User: How does this starting design, an 88-residue minibinder, sit on its target, a YwqI/YxiC family protein from Metabacillus mangrovi?

Target: MPDIKLEHTGVMKQLEDMEKALSRIVIESPDEISLGENKLAYTDAWLASEQLVKELLEQYVQAVKQNIEDTKANITHLKEQDEAIAAK

Starting design: DDARREEFAEALEEFIEEFDEIADRIARFVLSEMKRHMERAEKNEEENNALARAPERRYKRMAERLLEFPRIAREVWENIVESVEESQ

Expert: Two binder helices lie along the largely helical target. The first runs from target Leu78 past Tyr60 to Trp46, and the second returns past target Ile27, Met18 and Val11. All structures and outcomes here are computed predictions, not experimental measurements.

User: How do you rate M62L as a change to the binder?

Expert: Most likely beneficial, as modelled. In the second helix, leucine keeps methionine's contacts with target Ile27 and Leu57 and adds Ile25, so its branched shape may suit this aliphatic patch. This mutant becomes the working design.

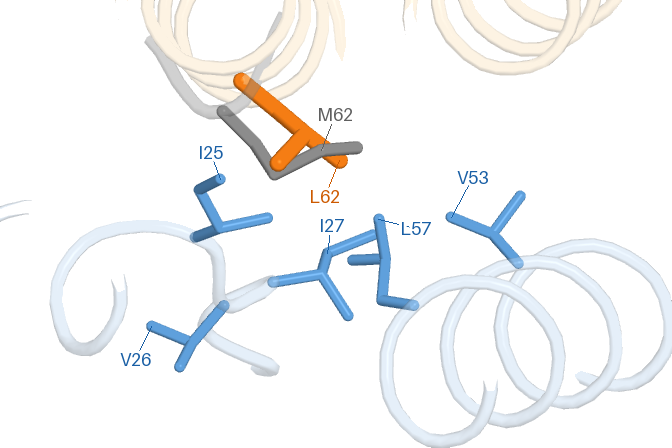
M62L beside target Ile25, Ile27 and Leu57, with the old side chain gray, the new one orange and target residues blue. Here and below, any dashes link polar atoms that lie close in one sampled model; the discussion ignores those that don't recur across predictions.

User: Does H37L/L51E strengthen, weaken or preserve binding?

Expert: It strengthens it, by this prediction. Binder His37 touches target Trp46 and hydrogen-bonds to Ser49; leucine trades that bond for broader contact across Tyr42, Ala45, Trp46 and Ser49. Binder Glu51 largely gives up leucine's contacts with target Leu35 and Trp46. Leu37 plausibly supplies the gain, but neither mutation is isolated. Both carry forward.

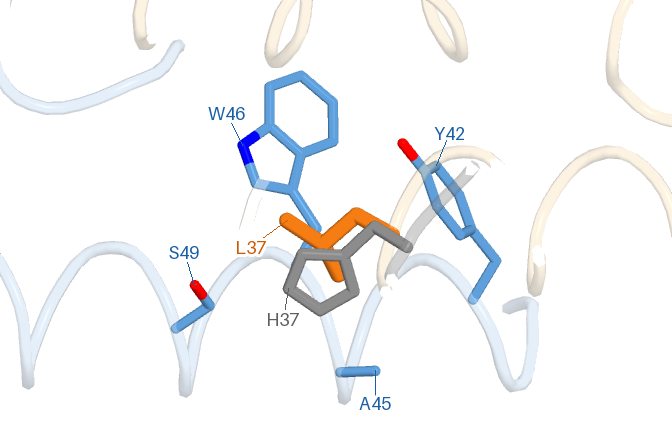
H37L with target Tyr42, Ala45, Trp46 and Ser49.

User: Is F69M favorable or unfavorable?

Expert: Unfavorable, as computed. Binder Phe69 nestles among target Met18, Ala21, Leu22, Ile25, Tyr60 and Val64. Methionine loses Ala21, Tyr60 and Val64, suggesting that a flexible chain fills this hydrophobic pocket less well than a broad ring. Phe69 stays.

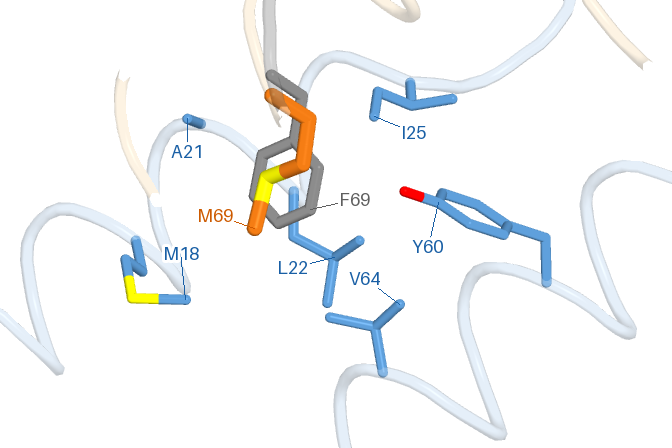
F69M among target Met18, Ala21, Leu22, Ile25, Tyr60 and Val64.

User: Should E46S/A52E be considered a gain-of-binding mutant?

Expert: No, a large loss is predicted. In the binder's loop, serine loses Glu46's contact with target Leu40. Binder Glu52 still touches target Tyr42 but lacks the hydrogen bond made by alanine's backbone. Either mutation could unsettle this end of the interface, and neither is kept.

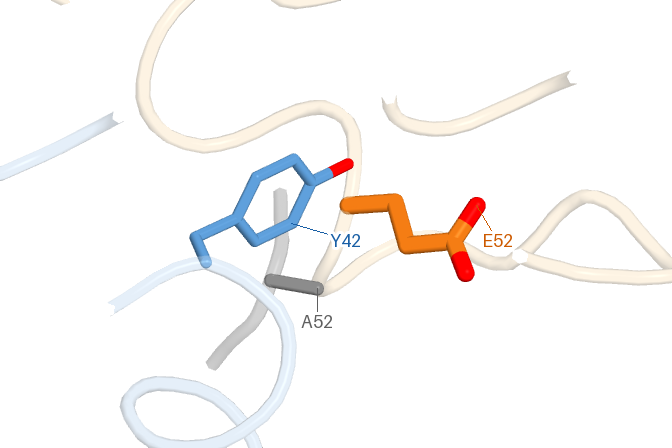
A52E beside target Tyr42.

User: Which way does affinity move with F15Q/V76T?

Expert: Predicted affinity stays about level. Binder Phe15 rests against target Val64 and Asn67, whereas glutamine only grazes Asn67. Binder Thr76, shaped much like valine, retains target Gln14 and Met18. The ring at 15 seems dispensable, but the working design is unchanged.

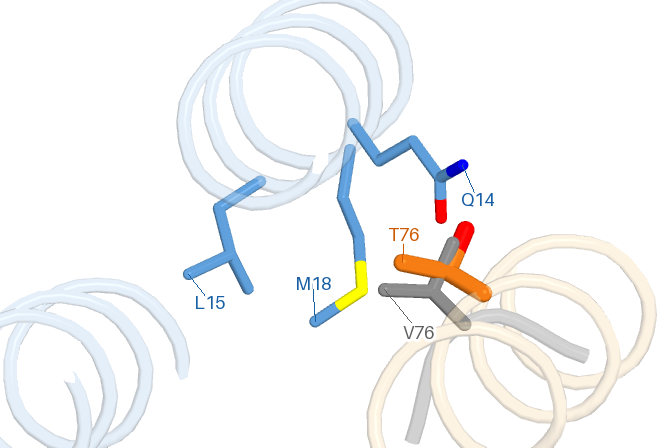
V76T with target Gln14, Leu15 and Met18.

User: How would you rate I22L/F69M?

Expert: Harmful, the prediction suggests. Binder position 22 touches target Tyr60 with either side chain, while binder Met69 again loses target Tyr60 and Val64. Given its effect alone, F69M is the likely cause. The pair is dropped.

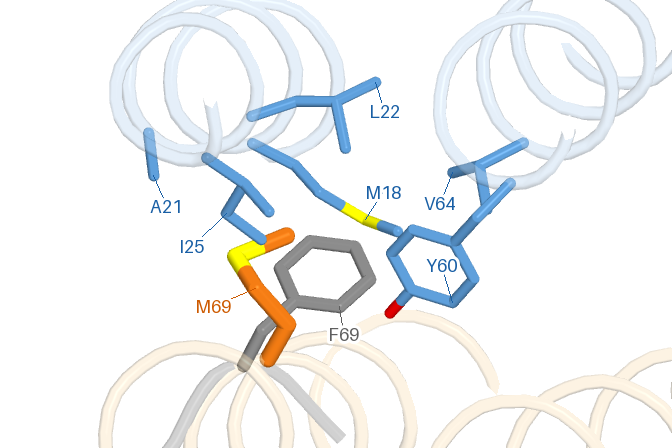
F69M surrounded by target Met18, Leu22, Ile25, Tyr60 and Val64.

User: What is your best estimate for F19E/S83Q?

Expert: Binding is predicted to strengthen. Binder Ser83 only brushes target Ile4 and Leu6; the longer glutamine lies against Leu6 and hydrogen-bonds to Glu7's backbone. Binder Glu19 keeps phenylalanine's contact with target Tyr60 but loses Ala63 and Val64. Meanwhile, binder Trp77 exchanges a hydrogen bond to target Asn67 for contacts with Leu15, Ile68 and Thr71. Added reach and repacking may both contribute, and both mutations join the working design.

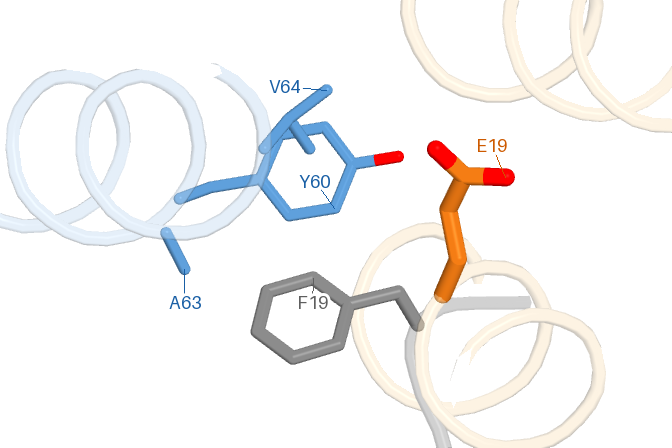
F19E with target Tyr60, Ala63 and Val64.

User: Is A54K/R65G favorable for binding?

Expert: It is computed to be strongly unfavorable. Binder Lys54 touches target Trp46, as alanine does. Binder Gly65 loses arginine's contact with target Arg24 and the hydrogen bond to its backbone, merely skimming Ile25. Glycine may also destabilize the helix, though the lysine could share the blame. Neither is kept.

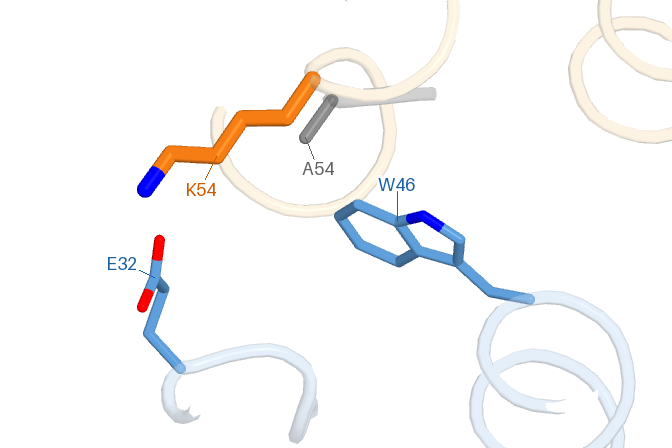
A54K near target Glu32 and Trp46.

User: Does R5Y/F29N gain binding?

Expert: No, it is modelled as neutral. Binder Tyr5 replaces arginine's salt bridge to target Asp82 with a hydrogen bond, keeps Leu78 and adds Lys5 and Leu6. Binder Asn29 keeps phenylalanine's contact with target Leu56 but loses Leu52. Gains and losses may cancel, and the working design stands.

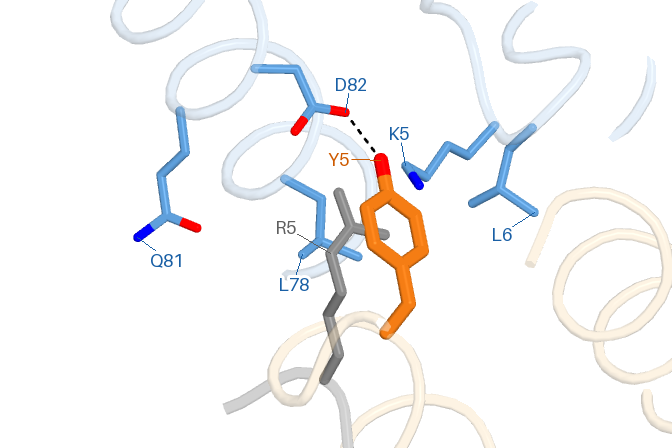
R5Y with target Lys5, Leu6, Leu78 and Asp82.

User: Where does affinity go with E19L/L66K?

Expert: Sharply downward in the prediction, with no reliable placement of the binder, so new contacts are unknown. Beforehand, binder Glu19 touches target Tyr60, and binder Leu66 sits among target Ile25, Leu57 and Tyr60. Since position 19 also accommodates nonpolar phenylalanine, burying lysine's charge is the likelier problem. The mutant is discarded.

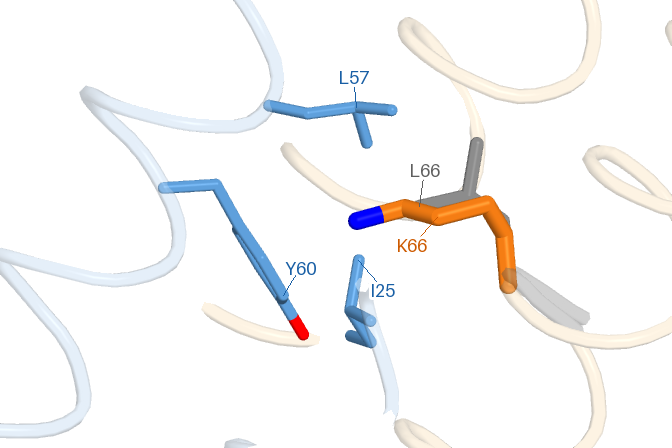
L66K with target Ile25, Leu57 and Tyr60.

User: How does F8R rate?

Expert: It is expected to harm binding. In the first helix, Phe8 lies across target Thr71, Asn74, Ile75 and Leu78, whereas arginine only grazes Asn74, His77 and Leu78. A charged, flexible chain apparently cannot replace the ring on this partly hydrophobic surface. Phe8 stays.

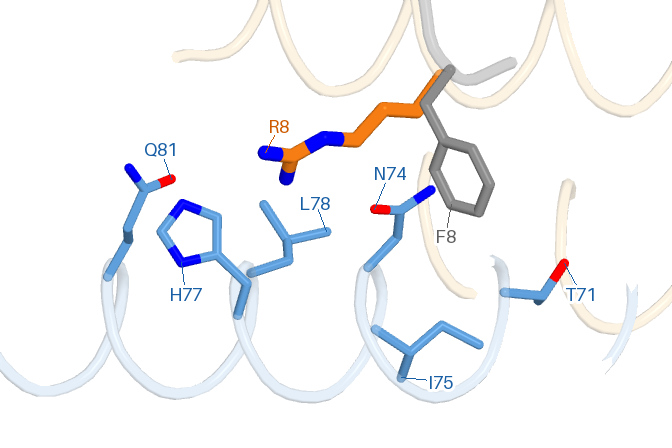
F8R with target Thr71, Asn74, Ile75 and Leu78.

User: Would R58F/R65Q strengthen, weaken or preserve binding?

Expert: Weaken it, by this prediction. Binder Arg58 forms a salt bridge with target Glu50 and a hydrogen bond to Glu28's backbone; phenylalanine offers only contact with Ile27. Binder Gln65 keeps arginine's bond to the backbone of target Arg24, with less packing. The lost polar links at 58 may matter most, but are not tested alone. Both arginines remain.

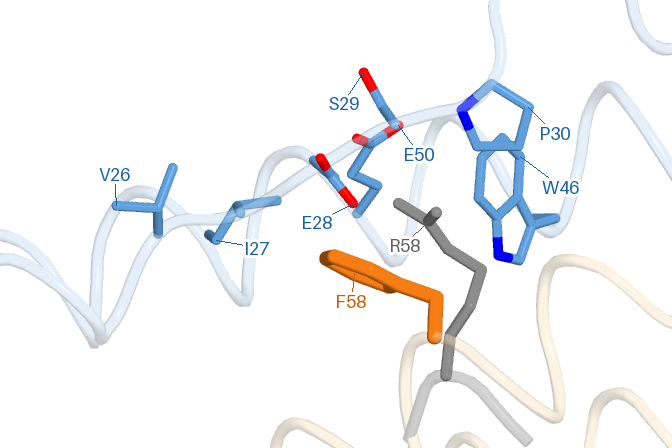
R58F near target Ile27, Glu28 and Glu50.

User: Is L12M/E51R favorable or unfavorable?

Expert: Neither; it is predicted to be neutral. Binder Leu12 and Glu51 hardly reach the target. Methionine settles against target Thr71, while arginine touches target Ser34 and Asn38 and hydrogen-bonds to Ser34's backbone. Losses elsewhere, including contacts with target Tyr60, may offset these additions. Neither carries forward.

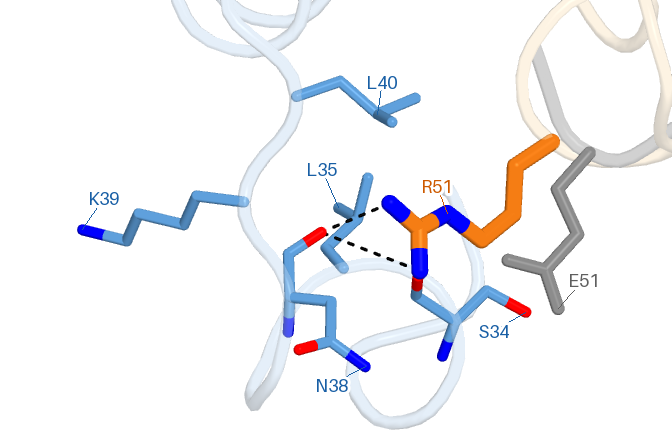
E51R with target Ser34, Leu35 and Asn38.

User: Is R5I/I22M a gain-of-binding mutant?

Expert: Yes, it gains predicted binding. Binder Met22 keeps isoleucine's contact with target Tyr60 and extends to Ala63. Binder Ile5 gives up arginine's contact with target Leu78 and salt bridge to Asp82. Methionine's reach may help, but the contacts do not fully explain the gain. Both enter the working design.

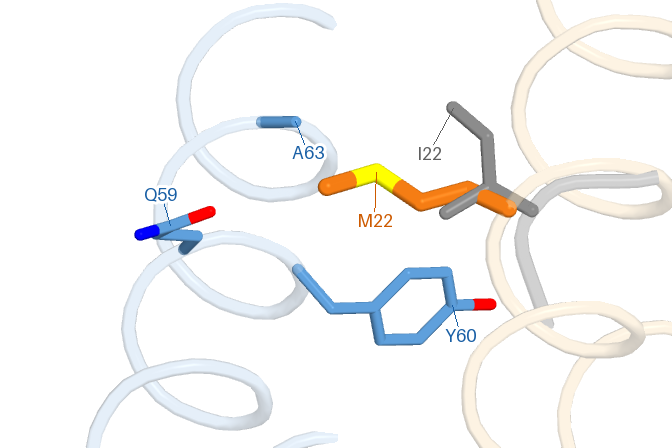
I22M with target Gln59, Tyr60 and Ala63.

User: Which direction does affinity take with F8R/A73H?

Expert: Downward, as computed. Binder Arg8 again loses the ring's packing, just brushing target Asn74 and His77. Binder His73 keeps alanine's contact with target Met18 and adds a hydrogen bond to Asn67, apparently too little to compensate. The pair is dropped.

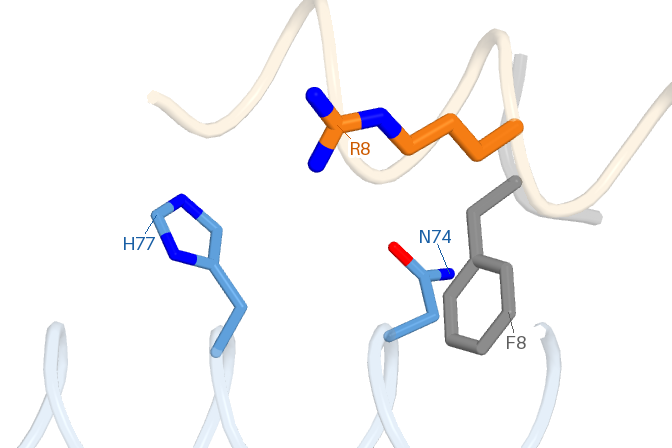
F8R near target Asn74 and His77, with the old binder laid onto the new pose.

User: How do you rate N49D?

Expert: Most likely neutral, as modelled. In the binder's loop, Asn49 grazes target Leu35, while aspartate forms a salt bridge with target Lys39. Binder Glu46 loses its own bridge to that lysine, so one seems simply to replace the other. Asn49 stays.

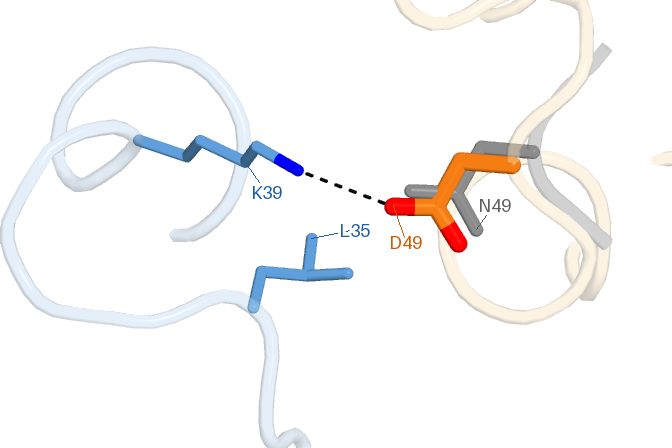
N49D with target Leu35 and Lys39.

User: What do you estimate for N44Y/S87D?

Expert: It preserves binding, by this prediction. Binder Asn44 skims target Tyr42, whereas tyrosine lies against both Tyr42 and Lys39. Binder Ser87 brushes target Lys5 and Leu6, whereas aspartate touches Ile4 and hydrogen-bonds to its backbone. These peripheral contacts seem to add little, and neither mutation is kept.

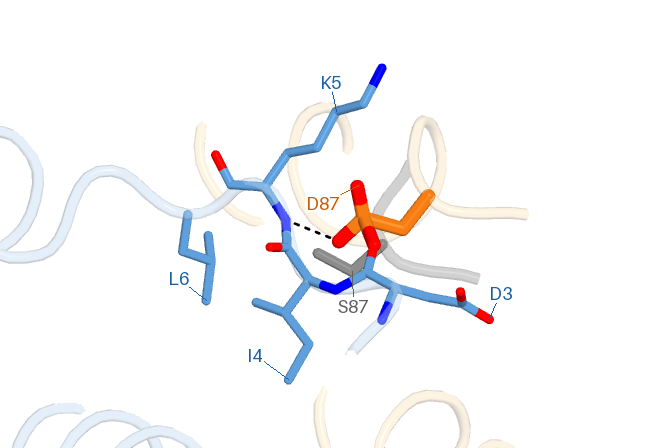
S87D with target Asp3, Ile4, Lys5 and Leu6.

User: Which design is best overall?

Expert: The working design carrying R5I/F19E/I22M/H37L/L51E/M62L/S83Q. It is predicted to be far better than the start, with a confidently modelled interface.

Final design: DDARIEEFAEALEEFIEEEDEMADRIARFVLSEMKRLMERAEKNEEENNAEARAPERRYKRLAERLLEFPRIAREVWENIVEQVEESQ

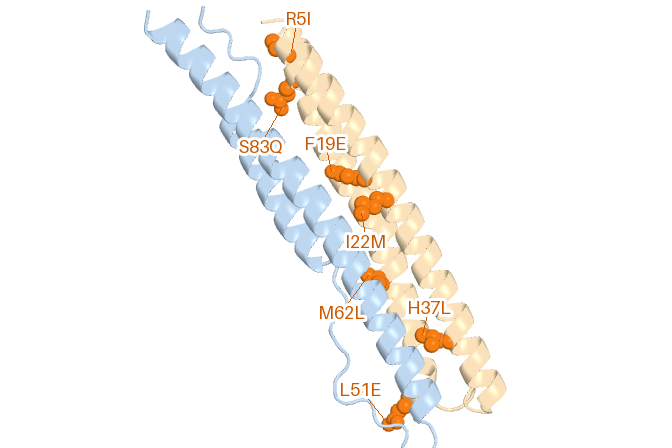
The final complex, with the target pale blue, the binder pale orange and side chains that differ from the start as orange spheres.

User: What does this target want from a binder?

Expert: The predictions favor a long hydrophobic face. That means aromatic rings at binder position 69, in the pocket between target Met18 and Tyr60, and at position 8, against target Ile75 and Leu78. Binder leucines at 62 and 66 suit the patch around target Leu57. With evidence only from paired mutations, they also favor binder Leu37 beside target Tyr42 and Trp46, and binder Met22 beside target Tyr60.

Around that face, polar groups appear useful where they have partners: binder Arg58, Arg65 and Gln83 bond to the backbone of target loops, and binder Glu19 ends up bonded to target Asn67. Binder Glu46 and Ala52 seem worth preserving together.

The predictions argue against arginine at binder position 8 and methionine at 69 and, less directly, against charge at 66, glycine at 65 and phenylalanine at 58. Extra contacts at the edges need not improve predicted binding, especially when they displace existing ones.